The target was ribosome hibernation promoting factor.

Target sequence: MQLNISGHQLDITDALRDHVTEKMSRLERHFDKITNVQVTLEVEKLRQKAEATLHVAGGEVVALAESTDMYVAIDQLTDKLDRQLIKHKEKYIDRLQGANDR

Starting minibinder: SRKKIKKLFDKVEKKLNKALKNQDEEVKEDIKEVFKNIAKFSFETNRPLDEVIKYIKASAENVAQHKGLEKLKEDIEEEIKKVQ

Predicted starting complex, target first:
Amino acid sequence: MQLNISGHQLDITDALRDHVTEKMSRLERHFDKITNVQVTLEVEKLRQKAEATLHVAGGEVVALAESTDMYVAIDQLTDKLDRQLIKHKEKYIDRLQGANDR
Amino acid sequence: SRKKIKKLFDKVEKKLNKALKNQDEEVKEDIKEVFKNIAKFSFETNRPLDEVIKYIKASAENVAQHKGLEKLKEDIEEEIKKVQ
């Protein structure tokens, strides 16, 4: 997995980097074929924003989350990505099963 | 651990109310909202205790940067030690 983490208007501490890495690594262990992950962390006034683009088999998965706590925003993001990856995998499997049944 | 997490948030709320007594209402409400949002997320998504502790520590650190609130961070960290 290629993981890139960018910060806008914030310094990415070792603790933040480790937290993002841990959460994205959990997604990679659960979903095969995640190749590239771009995570952008941003602070806008009091809002903590986390965005990710994941390259997967058959496309891309993108999610955004915001909170008043950056670790919460990252974990909200991870939960959204998990749900989107499940939906993506189910659609991919359904396509393969439909083709194979024919 | 939901019982431990609820107890931790109840203790944190008591520490917040005490420490924020002399702050402007706007500052008081902003800081309370931070911890309320942590609690809401933690219970709605069934976060384990170790993750809830990360959220509370990170926000306590940010609050400690306000003048006169360094002691609040220490009090919150003491409550965290009791549930670990």

Every structure and outcome here was predicted by computer, and none was measured.

The first trial changed binder tyrosine 55 to glutamate. From the third helix, the tyrosine had rested against the target's Tyr71, Val72 and Asp75, and hydrogen-bonded to that aspartate. Computed binding went down, so the starting design remained the current lead. The variant had no reliable placement on the target, probably because glutamate gave up the ring's packing and brought a negative charge toward Asp75.

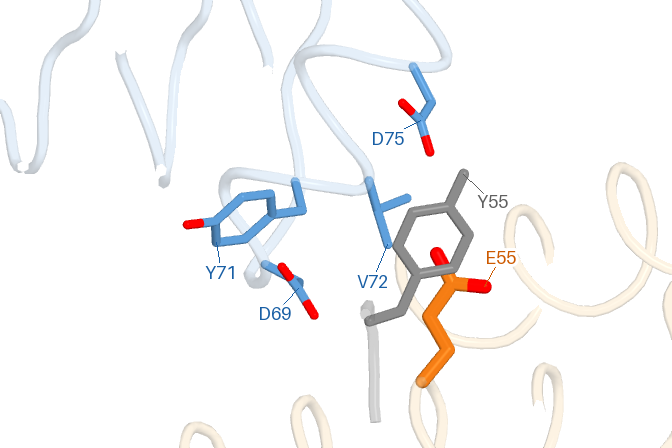
Tyrosine 55 to glutamate, with the old side chain in gray, the new in orange, and target Tyr71, Val72 and Asp75 in blue. In every panel, a dashed line is a polar contact in that particular model; the discussion ignores those that don't recur across predictions.

Next came phenylalanine 41 to leucine, in the binder's second helix, where the ring had covered target Val72, Asp75 and Gln76. The result was a predicted loss, with no dependable model of the complex. Leucine is also hydrophobic, but may have been too small to span this patch.

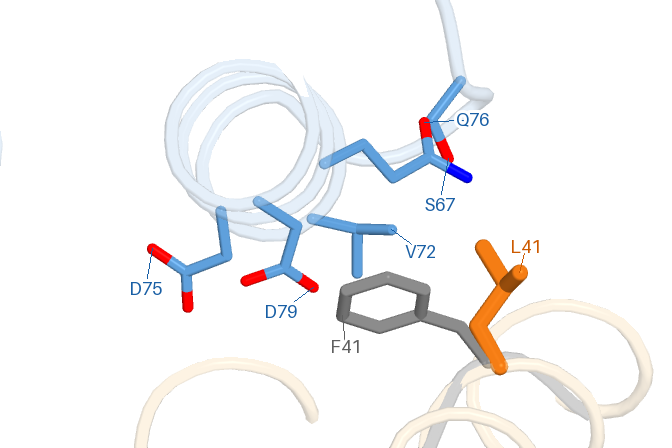
Phenylalanine 41 to leucine, overlaid on the earlier pose beside target Val72, Asp75 and Gln76.

Changing binder tyrosine 55 to methionine put a flexible chain in place of the ring that met target Tyr71, Val72 and Asp75. Computed binding fell, and the binder's position became uncertain. Methionine is uncharged, which suggested that losing the ring and its hydroxyl was costly even without charge repulsion.

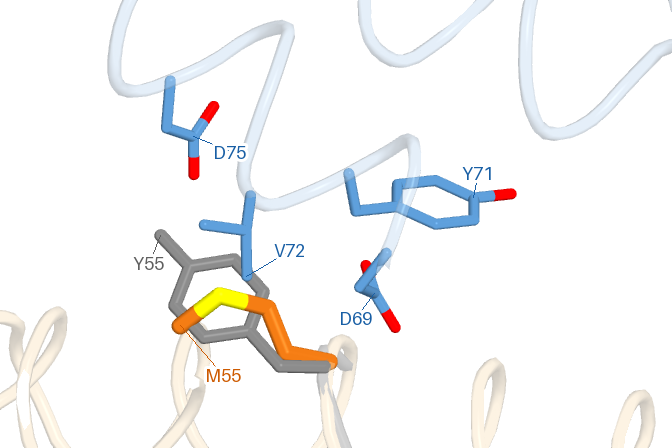
Tyrosine 55 to methionine, overlaid on the earlier pose near target Tyr71, Val72 and Asp75.

The binder's contact with target Val72, Asp75 and Gln76 was altered again with phenylalanine 41 to asparagine. This brought a predicted loss. No clear bound arrangement emerged, and a short polar amide was presumably a poor substitute for a broad nonpolar ring.

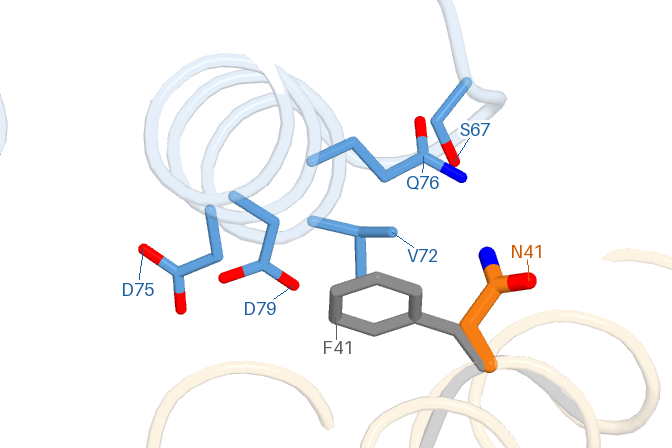
Phenylalanine 41 to asparagine, superimposed on the earlier pose with target Val72, Asp75 and Gln76.

In the binder's third helix, lysine 54 to leucine replaced a side chain that had only grazed target His19. Computed binding went up, and this variant became the current lead. The leucine settled against target Tyr71, where a compact hydrophobic group probably suited the aromatic surface better than a long, charged one.

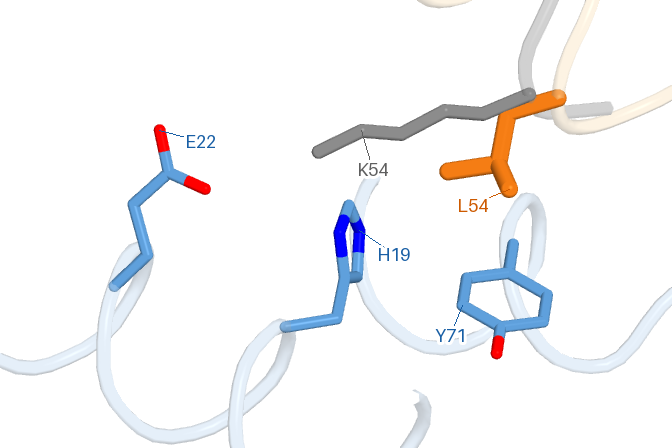
Lysine 54 to leucine, with target His19, Glu22 and Tyr71.

With binder Leu54 carried forward, tyrosine 55 to leucine changed its neighbor, which lay across target Tyr71, Val72 and Asp75. The predicted loss was large, and the complex could not be modelled with confidence. Leucine offers neither a flat ring nor a hydroxyl for Asp75, so hydrophobicity alone seemed insufficient here.

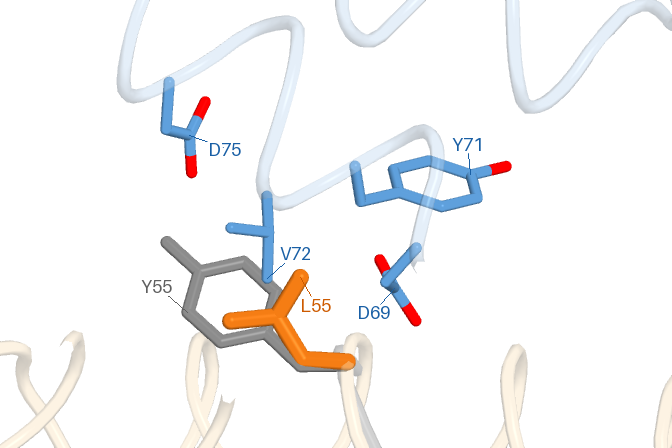
Tyrosine 55 to leucine, overlaid on the earlier pose beside target Tyr71, Val72 and Asp75.

One turn along the binder helix, serine 59 to phenylalanine replaced a hydrogen-bond partner of Asp69, in a target loop. Computed binding dropped relative to the current lead. The new contacts were unclear, but the ring could not keep the hydroxyl's bond and may have crowded the loop.

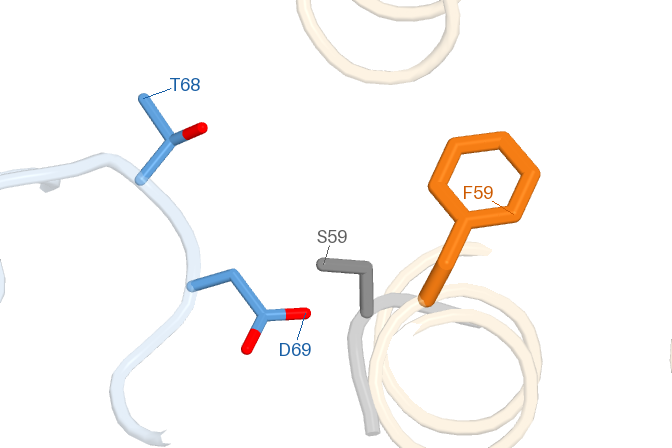
Serine 59 to phenylalanine, next to target Thr68 and Asp69.

Binder tyrosine 55 to methionine was then repeated with Leu54 present, again at the contact with target Tyr71, Val72 and Asp75. This time computed binding fell sharply, leaving no trustworthy pose. The neighboring leucine apparently could not make up for the tyrosine's packing and hydrogen bond.

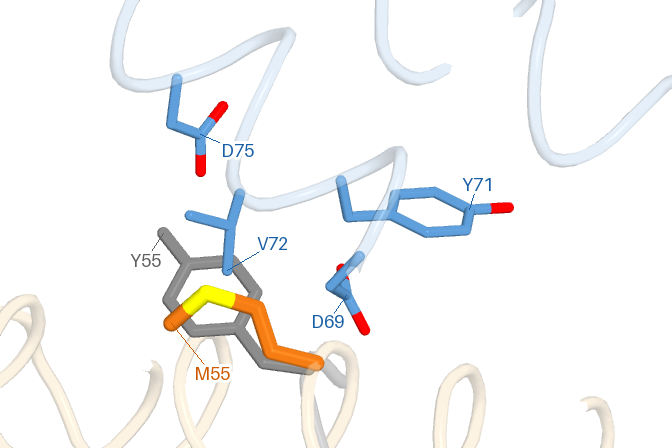
Tyrosine 55 to methionine, superimposed on the earlier pose with target Tyr71, Val72 and Asp75.

Arginine 47 to glutamate reversed a charge in a binder loop. The arginine had formed a salt bridge with target Asp79, while also sitting near the target's positive Lys23. A large predicted loss followed, and the variant found no convincing placement. Any attraction to Lys23 was probably outweighed by losing the bridge and facing Asp79 with another negative charge.

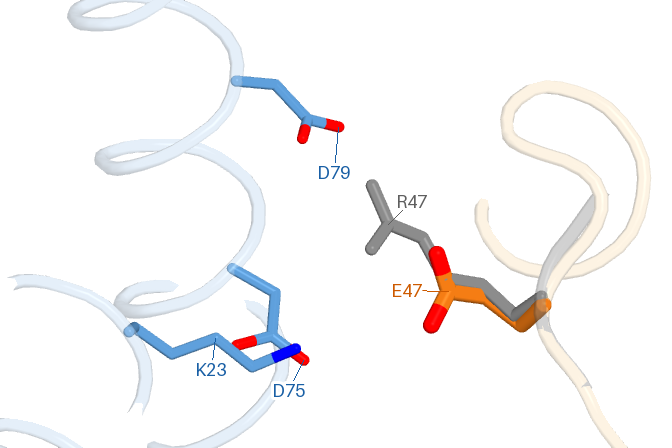
Arginine 47 to glutamate, overlaid on the earlier pose near target Lys23, Asp75 and Asp79.

In the binder's second helix, aspartate 30 to glutamate lengthened a residue that had made no consistent contact with the target. The replacement gave a predicted gain and joined Leu54 in the current lead. The glutamate leaned on Leu46 in a target loop. Since the charge was unchanged, the reach of one extra methylene group was the likely benefit.

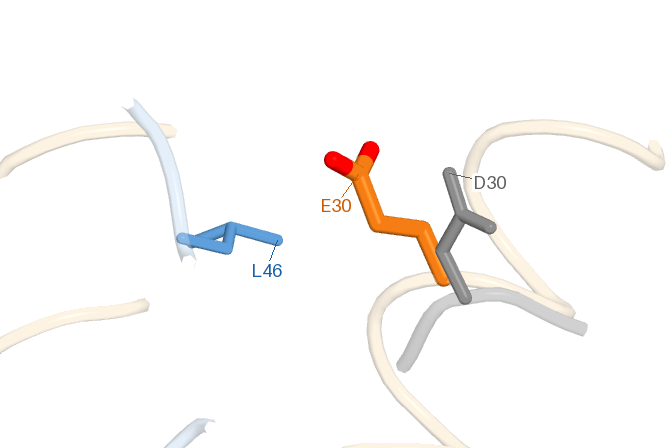
Aspartate 30 to glutamate, beside target Leu46.

The next trial changed alanine 58 to serine in the binder's third helix, where the alanine had touched target Tyr71. Computed binding rose substantially, making this the current lead. Serine kept that contact and added a hydrogen bond to target Asp69. Its hydroxyl appeared to supply a partner for the carboxylate while demanding little extra room.

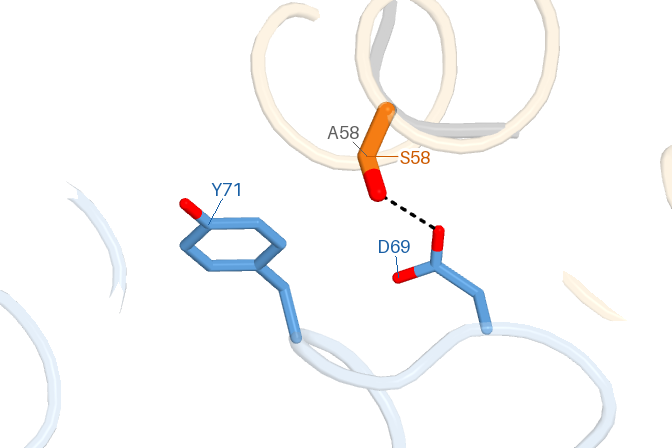
Alanine 58 to serine, with target Asp69 and Tyr71.

Phenylalanine 41 to leucine was retried on this binder, whose ring still lay over target Val72, Asp75 and Gln76. It produced a large predicted loss. Leucine reached Val72 and Gln76 but no longer Asp75, supporting the idea that the ring's breadth mattered.

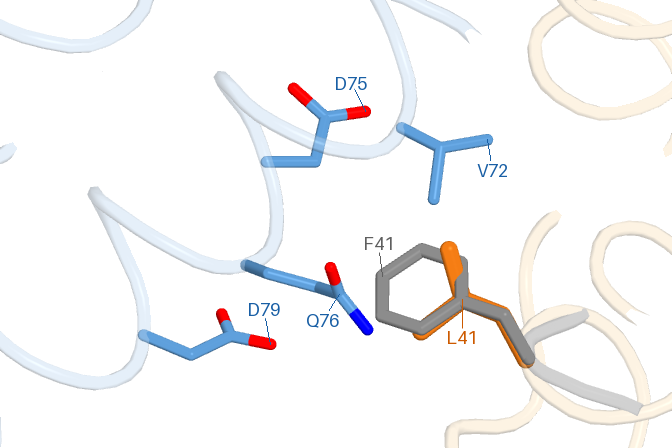
Phenylalanine 41 to leucine, among target Val72, Asp75, Gln76 and Asp79.

Serine 58 to leucine exchanged the binder residue that bonded to target Asp69 and touched target Tyr71. Computed binding went down steeply. The leucine pressed against the target's Asp69, Met70 and Tyr71, but the hydrogen bond was gone. Touching more of the target evidently did not help, perhaps because nonpolar bulk now covered a charged group.

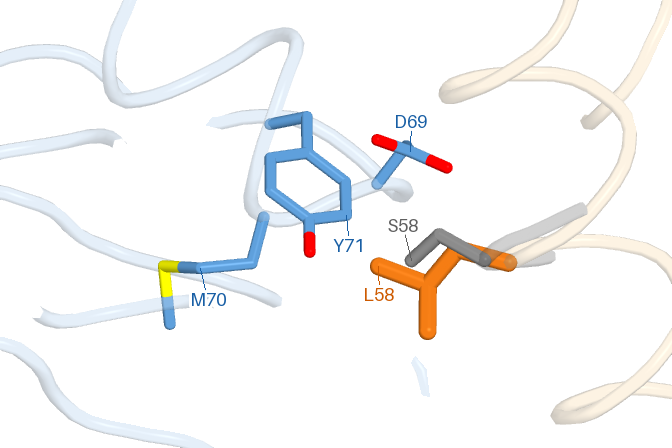
Serine 58 to leucine, beside target Asp69, Met70 and Tyr71.

Back in the binder loop, arginine 47 to asparagine put a neutral amide in place of the salt-bridge partner of target Asp79. The predicted loss was large, with the binding geometry unresolved. Easing the repulsion from target Lys23 seemed to count for less than the arginine's charge and reach.

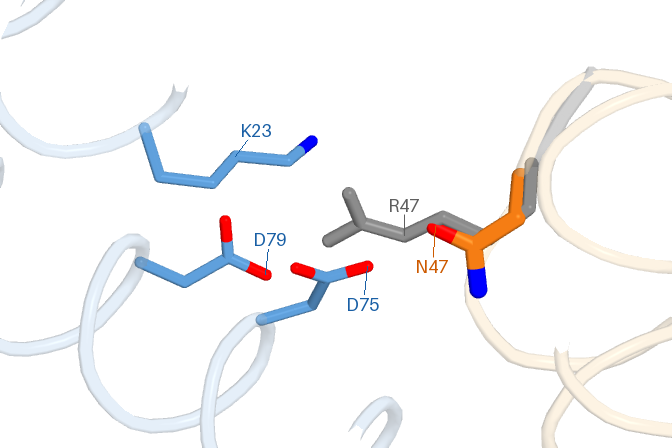
Arginine 47 to asparagine, overlaid on the earlier pose with target Lys23, Asp75 and Asp79.

Binder arginine 47 to glutamine offered a longer amide at the same site near target Asp79 and Lys23. Computed binding again ended far below the current lead. Glutamine only brushed target Asp75, and binder Glu51 now sat near the like-charged target Glu22. The missing salt bridge was the likely main cost, with that repulsion possibly adding to it.

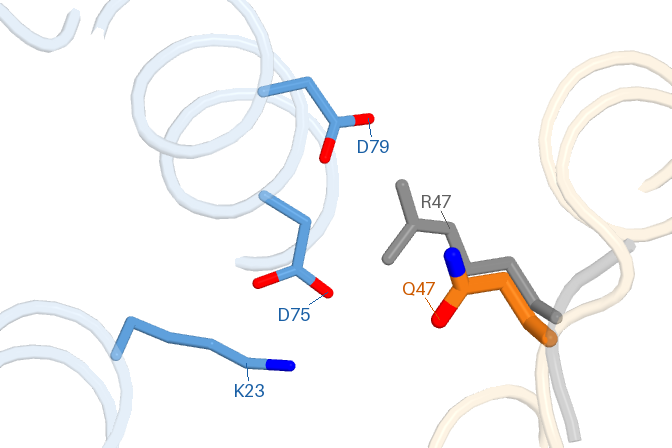
Arginine 47 to glutamine, near target Lys23, Asp75 and Asp79.

Arginine 47 to histidine introduced a ring where the binder had paired with target Asp79. The outcome was a large predicted loss, and no pose was firm enough to interpret. Shorter than arginine and mostly uncharged at neutral pH, histidine probably could not sustain the bridge.

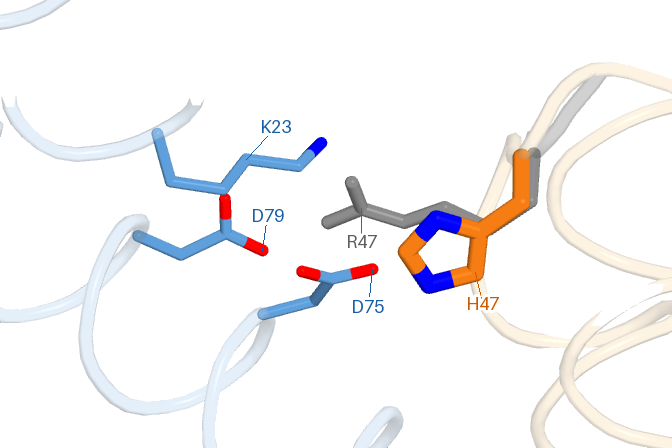
Arginine 47 to histidine, superimposed on the earlier pose beside target Lys23, Asp75 and Asp79.

The best design overall combined lysine 54 to leucine, aspartate 30 to glutamate and alanine 58 to serine. It showed a large predicted gain over the start, and its interface was modelled with confidence.

Final minibinder: SRKKIKKLFDKVEKKLNKALKNQDEEVKEEIKEVFKNIAKFSFETNRPLDEVILYIKSSAENVAQHKGLEKLKEDIEEEIKKVQ

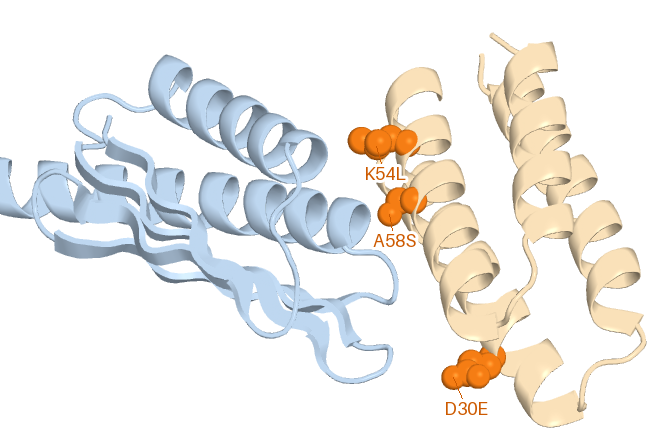
The final complex, with the target in pale blue, the binder in pale orange and side chains that differ from the start as orange spheres.

Against this target, the predictions favor aromatic side chains over the helical surface formed by its Tyr71, Val72, Asp75 and Gln76. Binder Phe41 and Tyr55 filled that role, the tyrosine also hydrogen-bonding to Asp75. Hydrophobic binder Leu54 added packing against target His19 and Tyr71, and binder Glu30 was long enough to reach target Leu46. The binder's Val34 and Ile38 met target Thr68 and Asp69, and its Glu51 paired with target Lys23, though these positions were never varied.

The predictions also favor specific partners for the target's acids: small hydroxyl side chains at binder positions 58 and 59 for target Asp69, and a long, positive arginine at binder position 47 for target Asp79. They argue against nonaromatic replacements at binder positions 41 and 55, neutral or negative ones at 47, and bulky hydrophobic ones at 58 and 59.